# Exploring a nanobody's interface with Veg protein

Our target is Veg protein: MVDKLHLQQLKKDIEALKGEKVLIRANKGRKKMIEVEGILENTYSNIFVVKFPIDRECKQYRCVTYTYSDLITNTVEIILCKTNTKVSVM

Our starting nanobody, numbered sequentially along its chain: QWQLVESGGGLVQAGGSLRLSCTASGFTLSNYNMGWYRQTAGNEREWVAFINKDGDTDYADSVKGRFTISRDNAKNTVYLQMNSLKPEDTAVYYCAAEGYFPEDTSWGQGTPVTVSS

Every structure and outcome here is computed rather than measured, so treat the effects as plausible but untested predictions.

## CDR1 and the base of CDR3

We begin with Y32H+E98T in the binder, and predicted affinity is higher. Position 32 makes no lasting contact as either tyrosine or histidine. E98 hydrogen-bonds to target T65, whereas the shorter T98 only grazes it, and binder F50 loses its contact with that threonine too. These losses don't explain the gain, and we can't credit either substitution alone. Both go into the parent sequence, the best design so far, from which each new mutant is made.

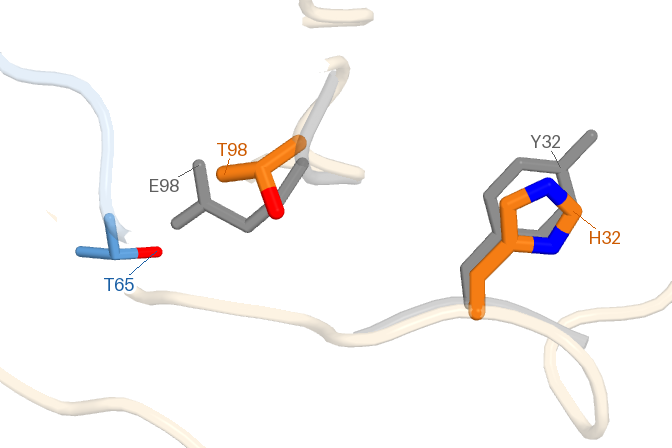
E98T and Y32H are shown with target T65, with old side chains in gray, new ones in orange and target residues in blue. Only one of the repeated predictions is pictured each time, with dashes for its possible hydrogen bonds; the description keeps to bonds found in a majority of the models.

## CDR2 and the tip of CDR3

Next, D58Q+G99M is computed to be unfavorable. Binder D58 nestles against target residues Y44 through I47, hydrogen-bonding to the backbone of S45, N46 and I47 and to the N46 side chain. Glutamine keeps part of this network and adds a bond to S45, but loses those to the I47 backbone and the N46 side chain. Binder position 99 only brushes target V64 before and after, so the longer side chain at 58 is the likelier cause.

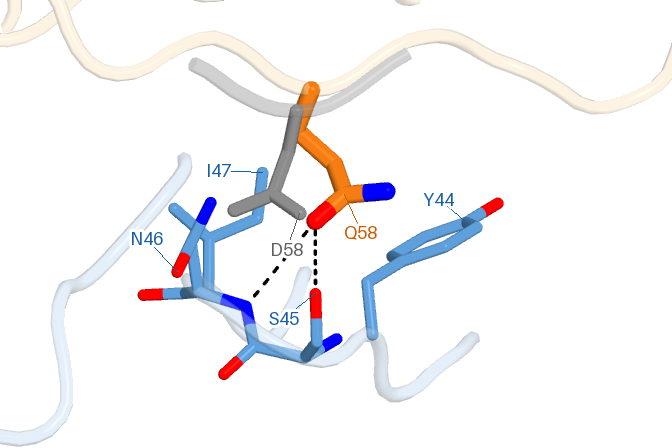
D58Q is shown with target Y44, S45, N46 and I47.

With F50V, in CDR2, predicted affinity is lower. The phenylalanine spans target I47 and T67. Valine reaches only I47, while binder N52 takes up the contact with T67. In this parent sequence, that exchange apparently doesn't make up for the missing ring.

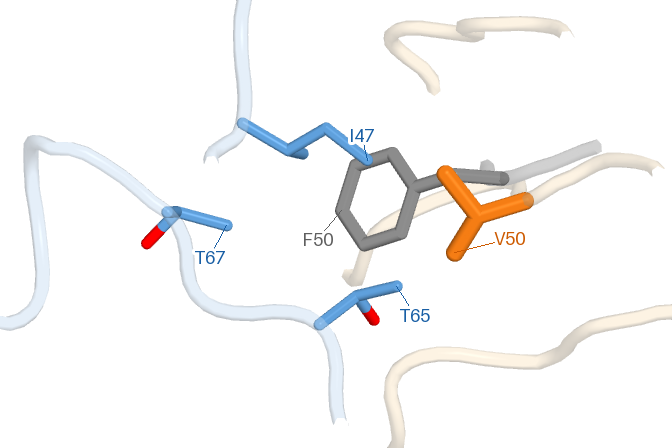
F50V appears beside target I47, T65 and T67.

Over in CDR3, F101E+P102F gives far lower predicted affinity. Binder F101 lies across target I24, A26, K28, I34 and V36, and binder P102 rests against target F52, I54, R62 and V64. In the mutant, glutamate merely skims K28 and the new phenylalanine finds no stable partner. Binder Y37 gains a hydrogen bond to target T65, but binder E44 leaves target Q60, and binder Y100 loses its backbone bond to target Y66. Placing a charge on a greasy surface and removing a rigid proline could each unsettle the loop.

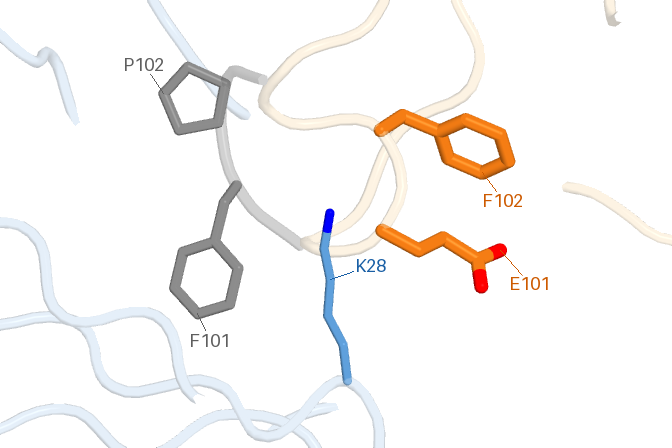
F101E+P102F is shown with target K28, the old binder superimposed on the new pose.

Back in CDR2, D58L is computed to be strongly unfavorable. The nanobody can no longer be placed reliably on the target. Leucine is close to aspartate in shape, but its side chain cannot hydrogen-bond, which suggests that the target loop around S45 and N46 needs a polar partner.

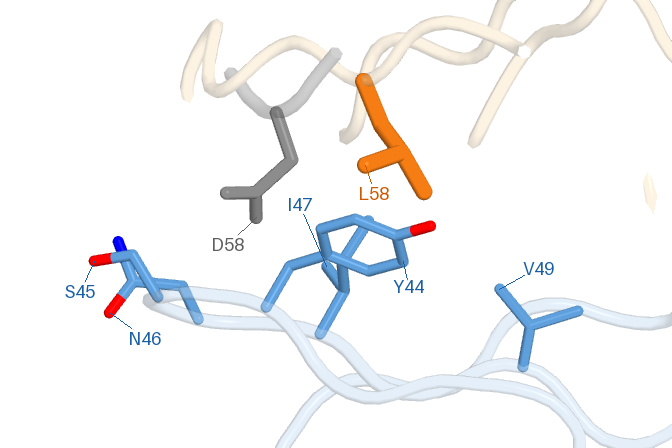
D58L is drawn with target Y44, S45, N46, I47 and V49.

Two residues away, D56K leaves predicted affinity about the same. The aspartate hardly reaches target N46, while lysine lies against it. Even a charge reversal seems to matter little here, and the parent sequence stays as it is.

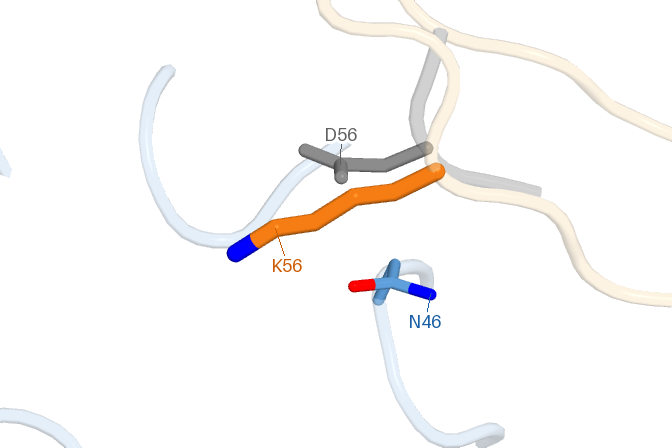
D56K appears next to target N46.

For F50K, predicted affinity is far lower. The ring's contacts with target I47 and T67 give way to a complex too uncertain to interpret. A reasonable inference is that burying a charge against isoleucine is costly.

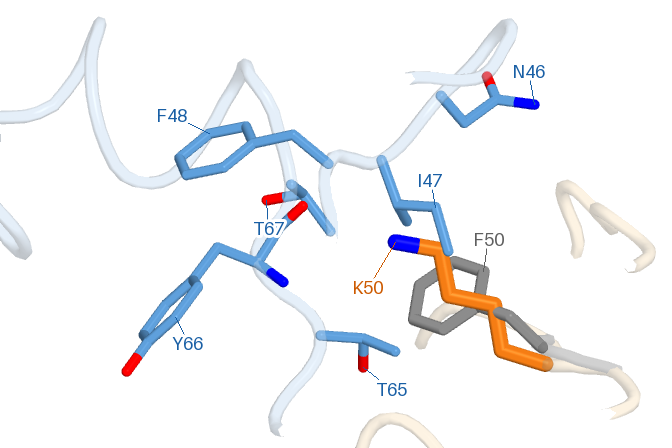
The F50K mutant is laid onto the earlier design's pose, near target I47, T65 and T67.

Now take D56S+Y100L, which is computed to be favorable. Serine, like the aspartate before it, only grazes target N46. At binder position 100, leucine gives up tyrosine's packing against target Y66, T75 and V76, keeps A26 and picks up K28. The backbone hydrogen bond to Y66 survives. A smaller hydrophobic residue may sit more comfortably here, though neither substitution is tested alone. Both join the parent sequence.

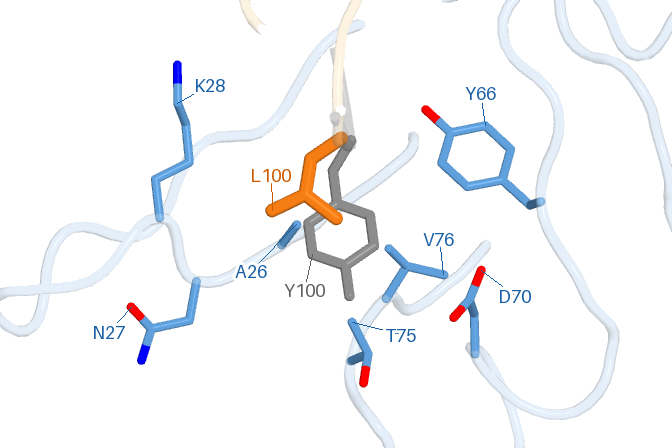
Y100L is shown among target residues including A26, K28, Y66, T75 and V76.

L100W+P102T sends predicted affinity far lower. In the parent sequence, L100 touches target A26 and K28, and P102 sits on the target patch around F52 and V64. The mutant has no trustworthy arrangement to compare. Tryptophan may be too bulky, or threonine may loosen a turn that proline holds in place.

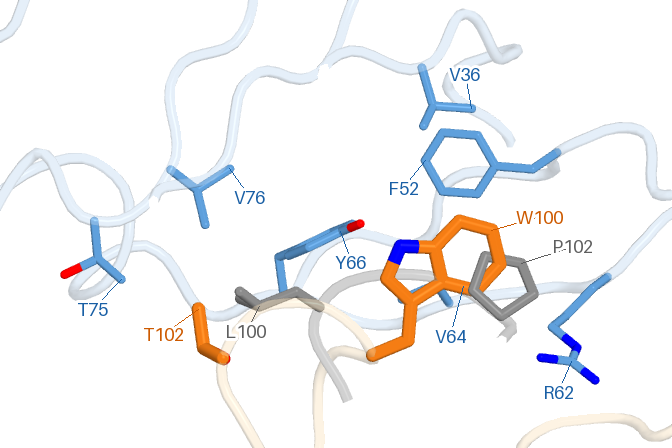
L100W+P102T appears with target residues including F52, R62, V64 and Y66.

The pair F50Y+F101G is computed to be highly unfavorable, and its position on the target is unresolved. Tyrosine adds a hydroxyl to the ring that meets target I47 and T67. Glycine removes the whole side chain covering the target surface around I24, I34 and V36. Either could be responsible.

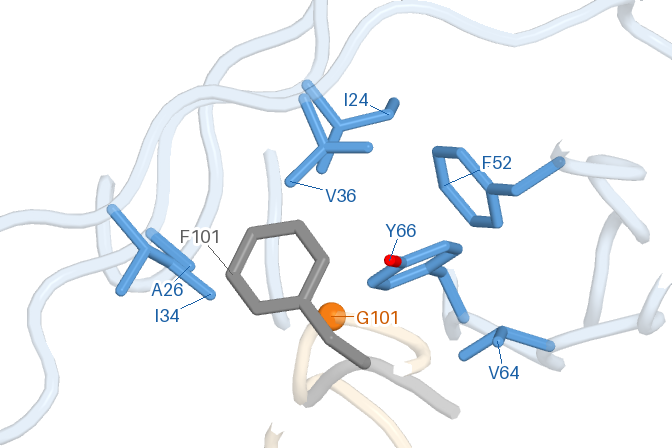
F101G is drawn with target residues including I24, A26, I34, V36 and F52.

## Along CDR2, with CDR3 position 100

We return to F50V, and this time predicted affinity is higher. As before, valine keeps target I47 and binder N52 takes over target T67. Now, though, binder S56 also settles against target N46. The two backgrounds differ only by D56S+Y100L, so perhaps serine lets CDR2 draw closer once the ring is gone. The lesson is that a substitution's value can depend on the rest of the sequence. F50V is carried forward.

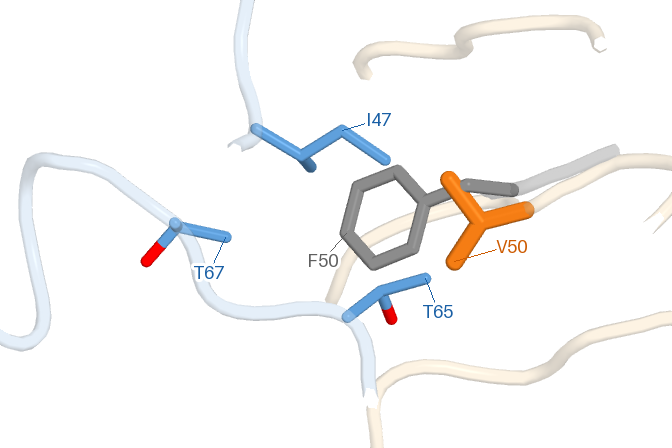
F50V is shown with target I47, T65 and T67.

Y59V is computed to be roughly neutral and is not kept. Both side chains make only glancing contact with target Y44, so the ring probably adds little to the interface.

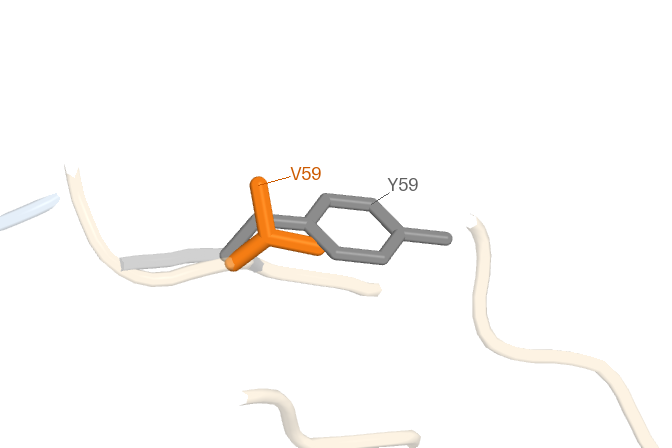
Y59V is shown with no target residue near enough to draw.

Predicted affinity is far lower for D58M+Y59W, which has no dependable bound structure. Methionine cannot reproduce aspartate's hydrogen bonds to target S45, N46 and I47. That fits what we saw with leucine, although the bulky tryptophan next door may contribute.

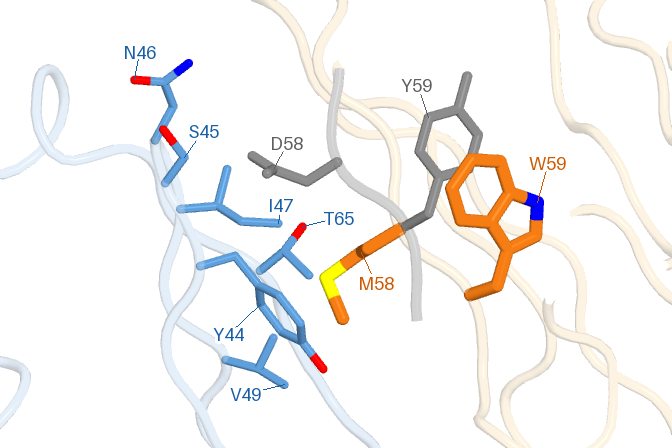
D58M+Y59W appears with target Y44 through I47, V49 and T65.

D58T+L100Y is computed to be very unfavorable, again leaving the binder's placement uncertain. L100 contacts target A26 and bonds through its backbone to target Y66, and tyrosine does both in earlier designs. Suspicion therefore leans toward T58, which is polar but branched and uncharged. Still, F50V warns us that an old residue may behave differently in a new background.

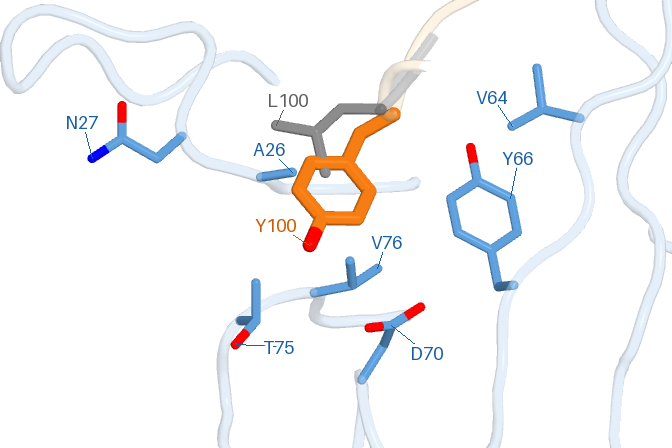
L100Y is shown with target residues including A26, Y66, T75 and V76.

With S56T, predicted affinity is essentially unchanged. Threonine meets target N46 just as serine does, while binder L100 slips off target A26. The extra methyl group seems tolerated, and the parent sequence keeps serine.

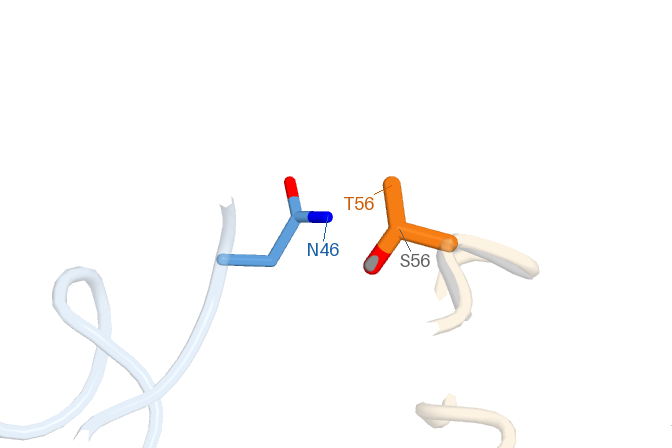
S56T is drawn beside target N46.

## CDR1 and the tip of CDR3

N33H+F101M has lower predicted affinity. Binder N33 scarcely meets target T67 and D70, whereas histidine leans on T67 and hydrogen-bonds to D70. Methionine at 101 holds target I24, I34 and V36 but loses A26, K28 and F52. Nearby, binder L100 gains target T75 and binder P102 loses target I54. A flexible, narrow side chain probably covers this surface less well than a ring, but we can't separate the two effects.

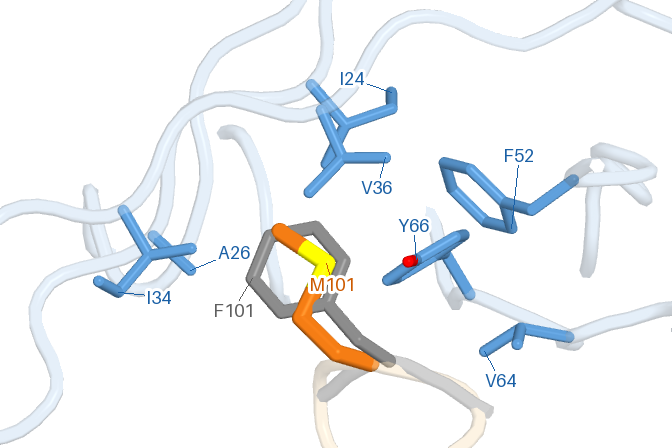
F101M appears with target residues including I24, A26, I34, V36 and F52.

## The whole interface

The best design carries Y32H+F50V+D56S+E98T+Y100L. Its predicted affinity is far higher than that of the starting nanobody, and its interface is modelled with confidence.

Here is its sequence: QWQLVESGGGLVQAGGSLRLSCTASGFTLSNHNMGWYRQTAGNEREWVAVINKDGSTDYADSVKGRFTISRDNAKNTVYLQMNSLKPEDTAVYYCAATGLFPEDTSWGQGTPVTVSS

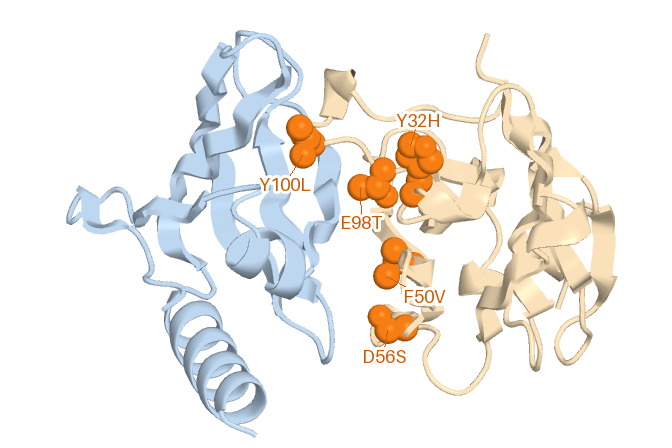
The final complex shows the target in pale blue and the binder in pale orange, with side chains that differ from the start as orange spheres.

So what does Veg want from a binder? The predictions favor two anchors. One is aspartate at binder position 58, hydrogen-bonding to target S45, N46 and I47. The other is binder F101 with P102, a flat ring and a rigid turn covering the target's largely hydrophobic strands. Around them, binder W47 lies against target Y44, I47, V49 and T65, and binder E103 and D104 form salt bridges with target K28, though no mutant tests these.

The predictions also favor leucine at binder position 100 together with a small polar residue at 56, and, in that setting, valine at 50. Positions 56 and 59 appear to allow some variety. They argue against replacing D58, putting lysine at 50 or disturbing the F101 and P102 pair.